Designing a minibinder against ribosomal protein bL25

The target is large ribosomal subunit protein bL25 from Bacillota.

Target sequence: MADAKLKAEVRQEIGKNHVKHLRDNNFIPAVIYGRSEETKNIKVEERDFHKMLRTHGSSALIDLEIAGETVPVIIKEMQNDPVKGNLIHVDFQKLRMDELVKMTLPITIVGREKVDTPSTILVQQLDEIEIECLPKDIPQSVVADVSNIDLNTPFFVEDLEIYKNEDITIFRDPKDAIAILTEPTRQQESEEDTEETPEVEVIGEKEDTEE

Starting minibinder: GYNVKVYEFNIPVKGEEEEVEVFVYIFQKPRTGEVFVNVKVFDGPESEKEELKDVFEQVLEDFGVEPKDIHKLSEEEAERLAEEIERRFEEALN

The two are predicted to dock like this:
């Protein structure tokens, strides 16, 4: 059983005019799907979904209640209106509690303020990480605490707390750098003639082009 | 996934027994940094949601925080930000 719970209703409202009416009535249209199996059209109350996200985050295992039955799911995809920014659709992936699930989690930096000075810049080189685990072992977040990071010593994947968890497989080299602390003054003084070179702060410049 | 931040405020309004519930949610795609911000109002005047969104964005600007960087705030910074947003939402609704 998951700590995150969310009620959903099977919906008959299909097509863009009907789906727009759902959103006008504070529902988010959604689908739930299994592995290469049926897709169910559902809707969730927008208020309930936001409260669930606030409390548990977007990567949590969710007990989705549909017509009196509880189905374990994760959020697979969320779609936002590119102009208004509102949430317009959610995809839930149905899980089996005894099967491994692969997921990609964002990496959150904490403690940046303790090392952020006028003479240093923290550069995040890895923004997300792919893992595999049982649903019960899904971490709520992936946190890189850089409070004690030193110049010239990256925060590595192996430094993550989740790396210590044998129940989680991480699909990344343990020696890959997540974050690096550098000195922009030294960097600027020793490197002439690269005025148009961007400050080192971007690793994945592309994108999240979902289909 | 996504970097998701959700603020929930329950704002007392003069002369009203029920508080206005306001959500601000920020979604960020980690690889591109593309950001989506939306404000939703419950138990209150939905016509105010655009003003509240402007207020939220102004508070971020005053704090020197871009929406894409809100997930990078320390706990102390995030708490101060939330307190100021709540204060300004209360002013806007009263």
């Amino acid at each position: 059983m998951a700590d995150a719970k969310l009620k959903a209703e099977v919906r008959q409202e299909i097509g863009k005019n009907h789906v727009k009416h759902l959103r006008d009535n504070n529902f988010i249209p959604a689908v739930i799907y299994g592995r290469s199996e049926e897709t169910k059209n559902i809707k969730v109350e927008e208020r309930d979904f936001h409260k669930m996200l606030r409390t548990h985050g977007s990567s949590a295992l969710i007990d989705l209640e549909i017509a009196g039955e509880t189905v374990p799911v994760i959020i697979k995809e969320m779609q936002n209106d590119p102009v208004k920014g509102n949430l317009i659709h959610v995809d839930f992936q149905k899980l089996r509690m005894d099967e491994l699930v692969k997921m990609t989690l964002p990496i959150t930096i904490v403690g940046r303020e303790k090392v952020d000075t006028p003479s240093t810049i923290l550069v995040q080189q890895l923004d997300e990480i792919e893992i595999e685990c049982l649903p019960k072992d899904i971490p709520q977040s992936v946190v890189a605490d850089v409070s004690n990071i030193d110049l010239n010593t990256p925060f590595f994947v192996e430094d993550l707390e989740i790396y210590k968890n044998e129940d989680i497989t991480i699909f990344r080299d343990p020696k890959d750098a997540i974050a690096i602390l550098t000195e922009p003054t030294r960097q600027q003084e020793s490197e002439e003639d690269t005025e148009e070179t961007p400050e080192v702060e971007v690793i994945g410049e592309k994108e999240d082009t979902e289909e | 996934g996504y970097n998701v931040k959700v603020y929930e405020f329950n704002i007392p309004v003069k002369g009203e027994e029920e508080e206005v519930e306001v959500f601000v949610y920020i979604f960020q795609k980690p690889r591109t940094g593309e950001v989506f911000v939306n404000v939703k109002v419950f138990d209150g005047p939905e016509s105010e949601k655009e003003e509240l969104k402007d207020v939220f964005e102004q508070v971020l600007e005053d704090f020197g925080v871009e929406p894409k960087d809100i997930h990078k705030l320390s706990e102390e910074e995030a708490e101060r930000l939330a307190e100021e947003i709540e204060r300004r939402f209360e002013e806007a609704l009263n």

All structures and effects on binding described here are computed rather than measured.

Trial 1 makes the binder replacements p.Tyr25Phe, p.Arg31Lys, p.Phe36Trp and p.Lys53Met. Tyr25 rests on target His50 and Asn86 and hydrogen-bonds to the Leu87 backbone, Phe36 covers target Asn80 and Gly85, and the other two only graze the surface. The set is predicted to be very harmful, leaving no reliable model of the complex from which to read a cause.

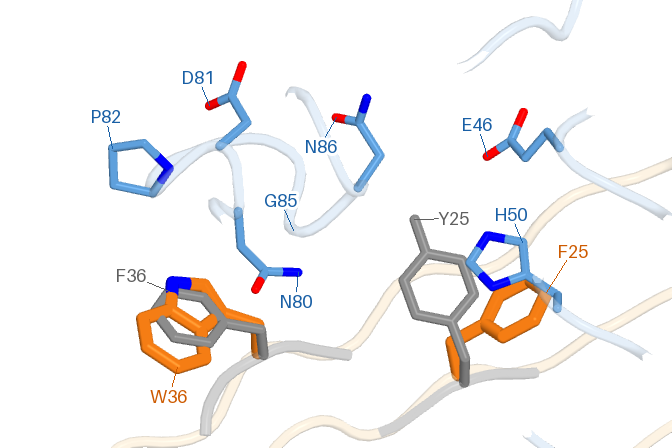
Binder p.Phe36Trp and p.Tyr25Phe, old side chains gray and new orange, with target residues including His50 and Asn80 in blue. Only one of the repeated predictions is pictured each time, with dashes for its possible hydrogen bonds; the discussion ignores those that don't recur across predictions.

Trial 2 tries p.Tyr2Val, p.Glu8Trp, p.Thr32Asn and p.Asn38Ser. Tyr2 hydrogen-bonds to target Ser58 and Met78, Glu8 leans on Arg54, Asn38 bonds to the Lys84 backbone, and Thr32 has no steady partner. Severe harm is predicted, and the binder cannot be placed confidently. Lost hydrogen bonds may contribute.

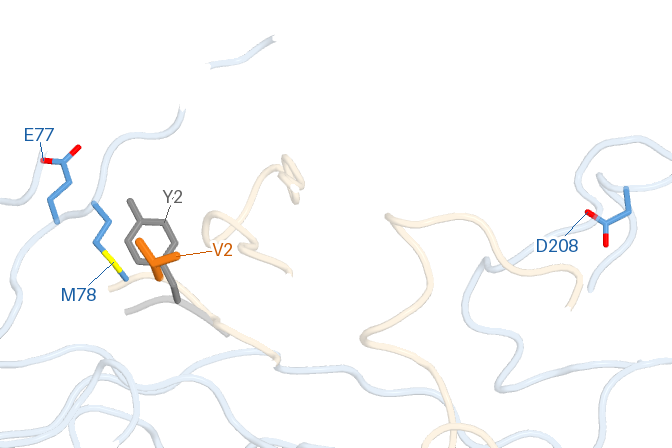
Binder p.Tyr2Val beside target Glu77 and Met78.

Trial 3 combines p.Asn3Tyr, p.Val6Tyr, p.Glu21Val and p.Tyr25Thr. On the target, Asn3 touches Pro106, Val6 meets Leu53 and Arg54, Glu21 forms salt bridges with Arg47 and Lys51, and Tyr25 lies against His50. Together they are predicted to be harmful. Tyr3 gains hydrogen bonds to the target backbone and Thr25 bonds to His50, but Val21 cannot form salt bridges, a loss that may outweigh those gains.

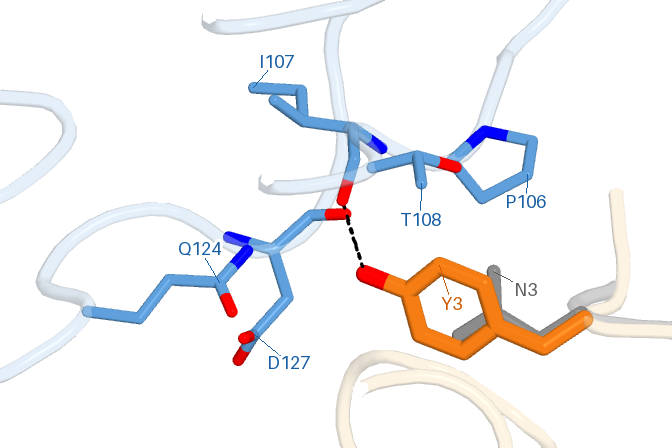
Binder p.Asn3Tyr near target Pro106, Ile107 and Asp127.

Trial 4 pairs p.Phe36Ile with p.Ile70Val. Phe36, on the third strand, covers target Asn80 and Gly85, while helical Ile70 makes no lasting target contact. The pair is predicted to be very harmful, and no dependable pose emerges. Losing a flat ring against the target loop is the likelier cause, though Val70 could disturb the binder's own packing.

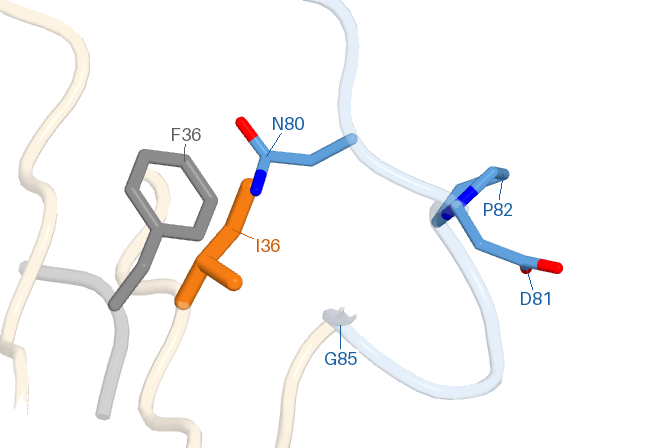
Binder p.Phe36Ile facing target Asn80, Pro82 and Gly85.

Trial 5 puts p.Glu21Asp and p.Tyr25Gln on the second strand, where Glu21 pairs with target Arg47 and Lys51, and Tyr25 contacts His50, Asn86 and Leu87. This is predicted to be very helpful, and the variant becomes the current lead. Asp21 keeps the Arg47 bridge, binder Glu8 picks up Lys51, and Gln25 hydrogen-bonds to His50. A smaller polar side chain may suit that histidine, a benefit perhaps masked in trial 3, but neither replacement is tested alone.

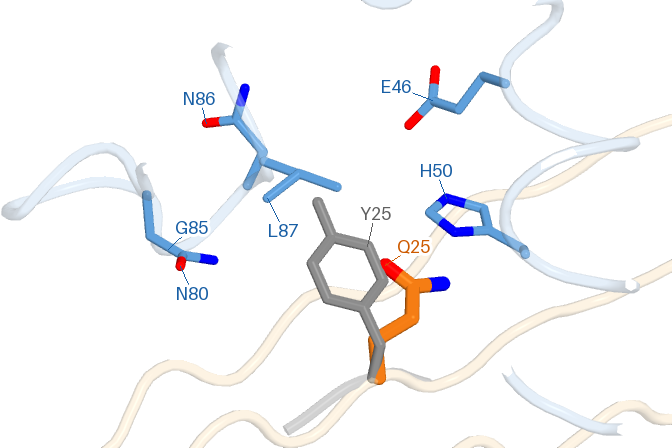
Binder p.Tyr25Gln among target His50, Asn86 and Leu87.

Trial 6 adds p.Gly1Asn, p.Pro30Gly, p.Val37Leu and p.Lys40Tyr to that lead. Gly1 and Val37 only brush the target, Pro30 sits on its Asp127 and Glu128, and Lys40 bonds to its Asn26 and pairs with Glu46. The predicted effect is strongly harmful. Tyr40 lies against target Glu46 and His50 without the salt bridge or hydrogen bond, and Gly30 loses contact. Either loss could matter.

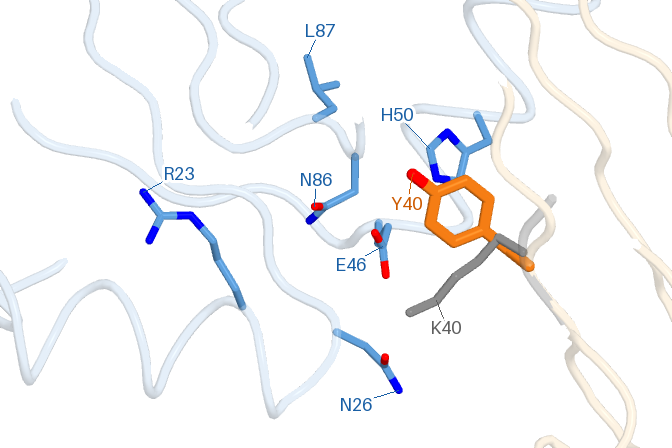
Binder p.Lys40Tyr with target Asn26, Glu46 and His50.

Trial 7 makes p.Asp21Glu, p.Gln25Thr, p.Phe27Tyr and p.Phe36Tyr. On the target, Asp21 pairs with Arg47, Gln25 bonds to His50, Phe27 contacts Leu53, Met78, Asn80 and Leu87, and Phe36 covers Asn80 and Gly85. The combination is predicted to be helpful, and all four pass into the current lead. Glu21 again reaches target Lys51, Thr25 keeps the His50 bond, Tyr27 gives up Leu53, and Tyr36 adds Pro82. Longer reach at binder positions 21 and 36 plausibly explains the gain, though the credit cannot be divided.

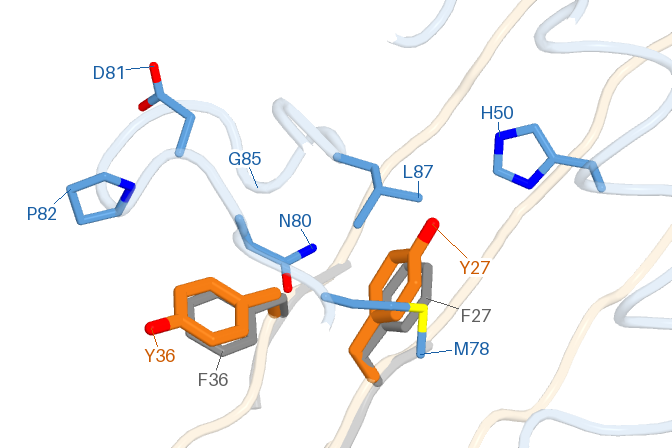
Binder p.Phe27Tyr and p.Phe36Tyr against target Met78, Asn80, Pro82 and Leu87.

Trial 8 introduces p.Val4Leu, p.Tyr27Leu, p.Asn38His and p.Phe42Asp. Val4 touches target Leu53, Tyr27 the patch around Met78, Asn38 the loop at Gly85 and Asn86, and Phe42 the group of Asn26, Glu46 and Arg47. Predicted to be very harmful, the set yields no trustworthy complex. Removing aromatic surface and placing an acid near target Glu46 are both plausible costs.

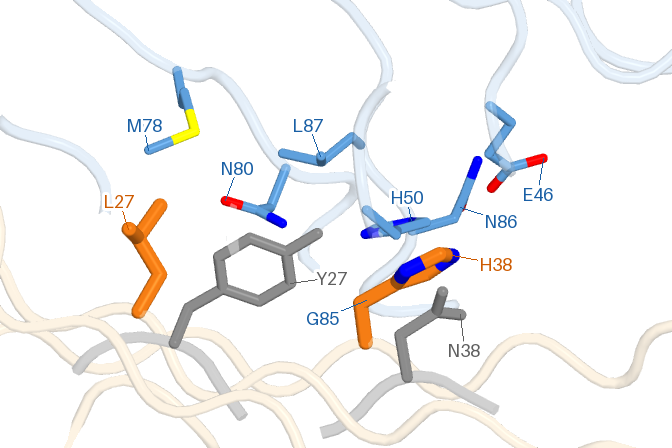
Binder p.Asn38His and p.Tyr27Leu near target Met78, Asn86 and Leu87.

Trial 9 tests p.Glu8Arg, p.Glu21Asp, p.Lys53Arg and p.Lys72Leu. The glutamates share target Arg47, Lys51 and Arg54, Lys53 bonds to the target's Lys84 backbone, and Lys72 sits by its like-charged Arg112. The outcome is predicted to be harmful. Arg53 keeps its bond and Leu72 removes a charge conflict, but Arg8 creates another at target Lys51, which Asp21 does not reach. Leaving that lysine without acidic partners probably hurts.

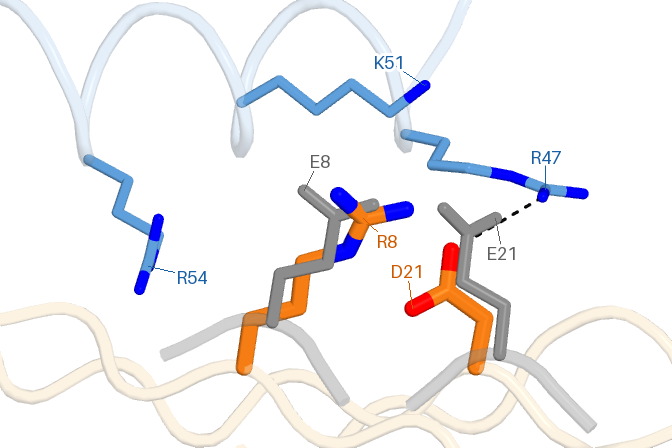
Binder p.Glu8Arg and p.Glu21Asp opposite target Arg47, Lys51 and Arg54.

Trial 10 exchanges rings with p.Tyr36His and p.Phe42Trp. Tyr36 spans target Asn80, Pro82 and Gly85, and Phe42 meets Asn26, Glu46 and Arg47. A large harmful effect is predicted. Trp42 keeps the same partners, but His36 loses Pro82, while binder Glu8 and Thr25 lose their polar bonds to target Lys51 and His50. The smaller ring may cover the loop poorly, or the bulkier one may shift the sheet.

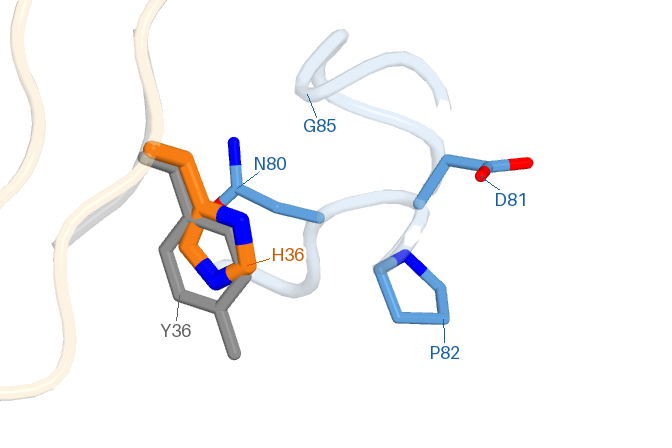
Binder p.Tyr36His beside target Asn80, Pro82 and Gly85.

Trial 11 brings in p.Glu21Gln and p.Phe23Arg. Glu21 bridges target Arg47 and Lys51, and Phe23 lies across His50 and Lys51. These replacements are predicted to be highly harmful, with no convincing placement of the binder. Removing an acid and adding a base opposite this positive helix would be expected to cause repulsion.

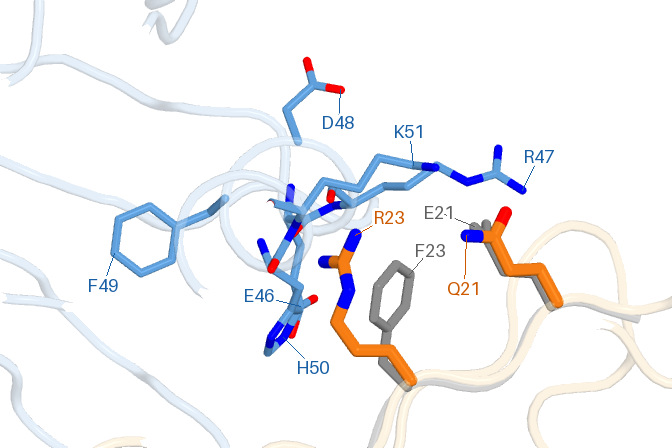
Binder p.Phe23Arg and p.Glu21Gln, laid onto the earlier design's pose, near target Arg47, His50 and Lys51.

Trial 12 makes p.Tyr2Trp, p.Val6Thr, p.Tyr36His and p.Phe42Ser. On the target, Tyr2 bonds to Ser58, Glu77 and Met78, Val6 touches Leu53 and Arg54, Tyr36 covers the Pro82 loop, and Phe42 rests around Glu46. This set is predicted to be very harmful and leaves the docking uncertain. Reduced nonpolar packing is a possible reason.

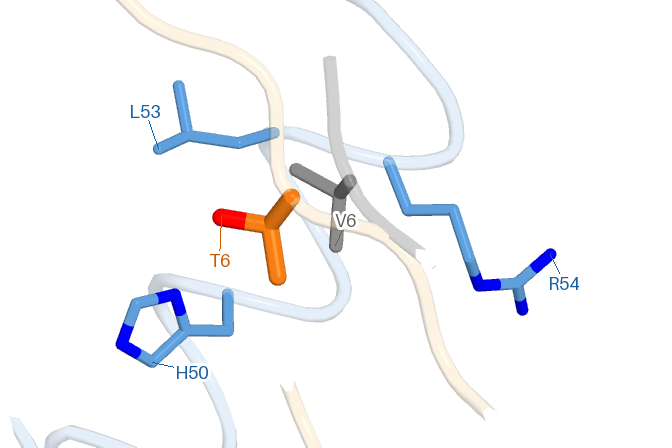
Binder p.Val6Thr, superposed on the earlier design's pose, with target His50, Leu53 and Arg54.

Trial 13 combines p.Phe23Ile, p.Tyr36Arg, p.Val37Leu and p.Asn38Leu. Phe23 contacts target His50 and Lys51, while the others line the target loop from Asn80 to Asn86, Val37 only loosely. The prediction is of serious harm, without a reliable pose. Losing both flat rings may be responsible, but no contacts are available to confirm it.

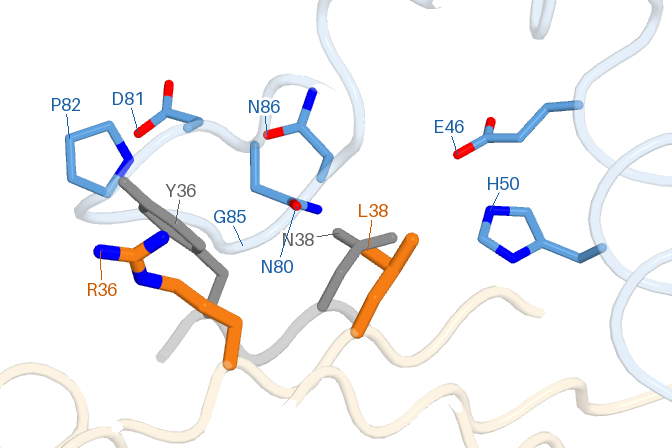
Binder p.Tyr36Arg and p.Asn38Leu along target Asn80, Pro82, Gly85 and Asn86.

Trial 14 tries p.Glu8Asp, p.Tyr36Leu, p.Asn38Leu and p.Phe42Tyr. Glu8 bridges target Lys51 and Arg54, Tyr36 and Asn38 flank Gly85, and Phe42 leans on Glu46 and its neighbours. The group is predicted to be strongly harmful. Leu38 keeps its partners and Tyr42 hydrogen-bonds to target Glu46, but Asp8 loses the salt bridges and Leu36 retains only Asn80. Both shortened side chains seem to lack the necessary reach.

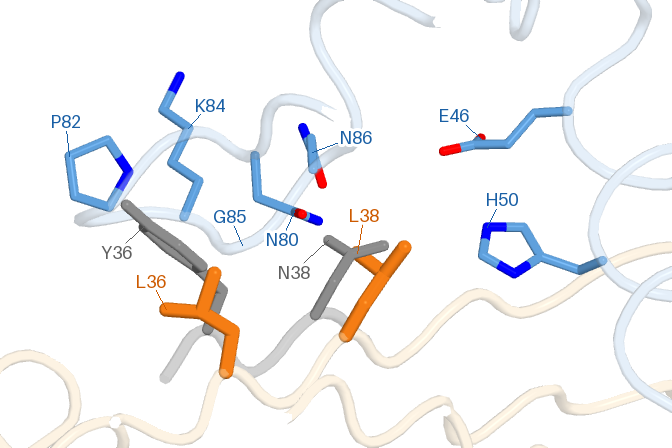
Binder p.Asn38Leu and p.Tyr36Leu near target Asn80, Gly85 and Asn86.

Trial 15 pairs p.Val4Ile with p.Pro30Ala. Val4 touches target Leu53, and Pro30 sits against Pro106, Asp127 and Glu128. The pair is predicted to be harmless but no real improvement, so the current lead stays. Ile4 adds target Ser58 and Met78, while Ala30 keeps only Pro106. The gains and losses may cancel, or both may matter little.

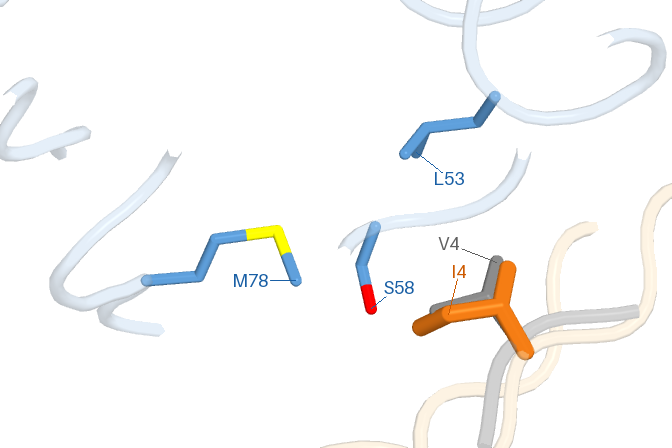
Binder p.Val4Ile among target Leu53, Ser58 and Met78.

Trial 16 joins p.Glu21Arg to p.Pro30Ala, replacing the acid that bridges target Arg47 and Lys51 and the proline beside target Asp127. This is predicted to be very harmful, and no credible complex results. Since Ala30 is tolerated alongside Ile4, the likely cause is repulsion between binder Arg21 and the target's basic helix.

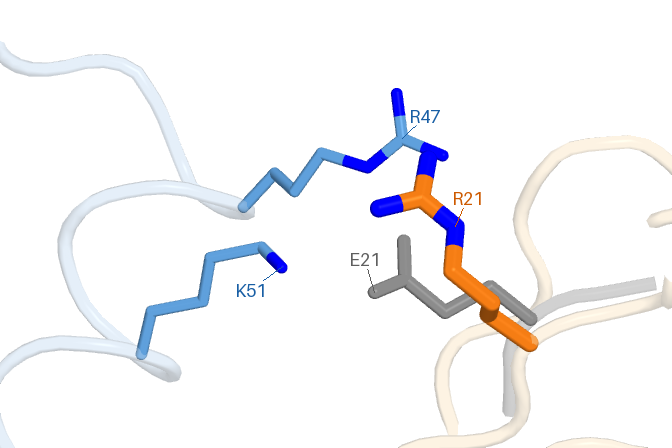
Binder p.Glu21Arg, laid onto the earlier design's pose, opposite target Arg47 and Lys51.

The best design overall comes from trial 7 and is predicted to bind far better than the start. It carries p.Tyr25Thr, p.Phe27Tyr and p.Phe36Tyr, with Glu21 restored.

Final sequence: GYNVKVYEFNIPVKGEEEEVEVFVTIYQKPRTGEVYVNVKVFDGPESEKEELKDVFEQVLEDFGVEPKDIHKLSEEEAERLAEEIERRFEEALN

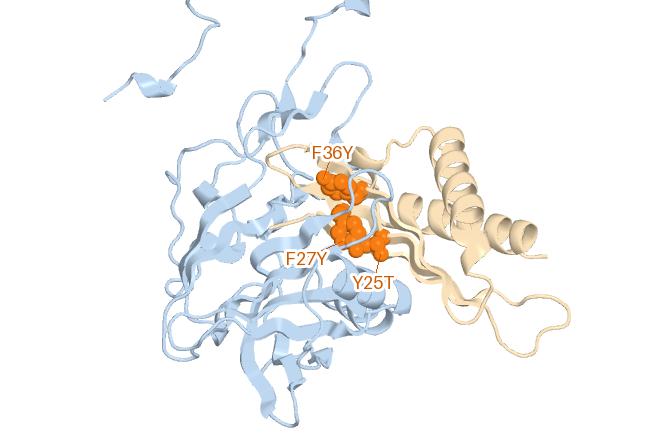
The final complex, target pale blue and binder pale orange, with side chains that differ from the start as orange spheres.

The predictions favor a binder sheet that presents acids to target Arg47, Lys51 and Arg54. Binder Glu8, Glu21 and Asp43 supply them, with aspartate also workable at 21, while Lys40 answers target Glu46. At binder position 25, the better designs offer target His50 a modest polar side chain, threonine or glutamine.

Around these polar contacts, the predictions favor aromatic rings: binder Tyr2 and Tyr27 by target Met78, Phe23 over His50 and Lys51, Phe42 by Glu46 and Arg47, and tyrosine or phenylalanine at 36 against the loop from Asn80 to Gly85. Binder positions 4 and 30 appear to allow conservative changes. Because replacements always come in groups, each preference is an inference. The models argue against positive charge facing the basic helix, removing salt bridges, and trading the rings for smaller or charged side chains, especially at binder position 36.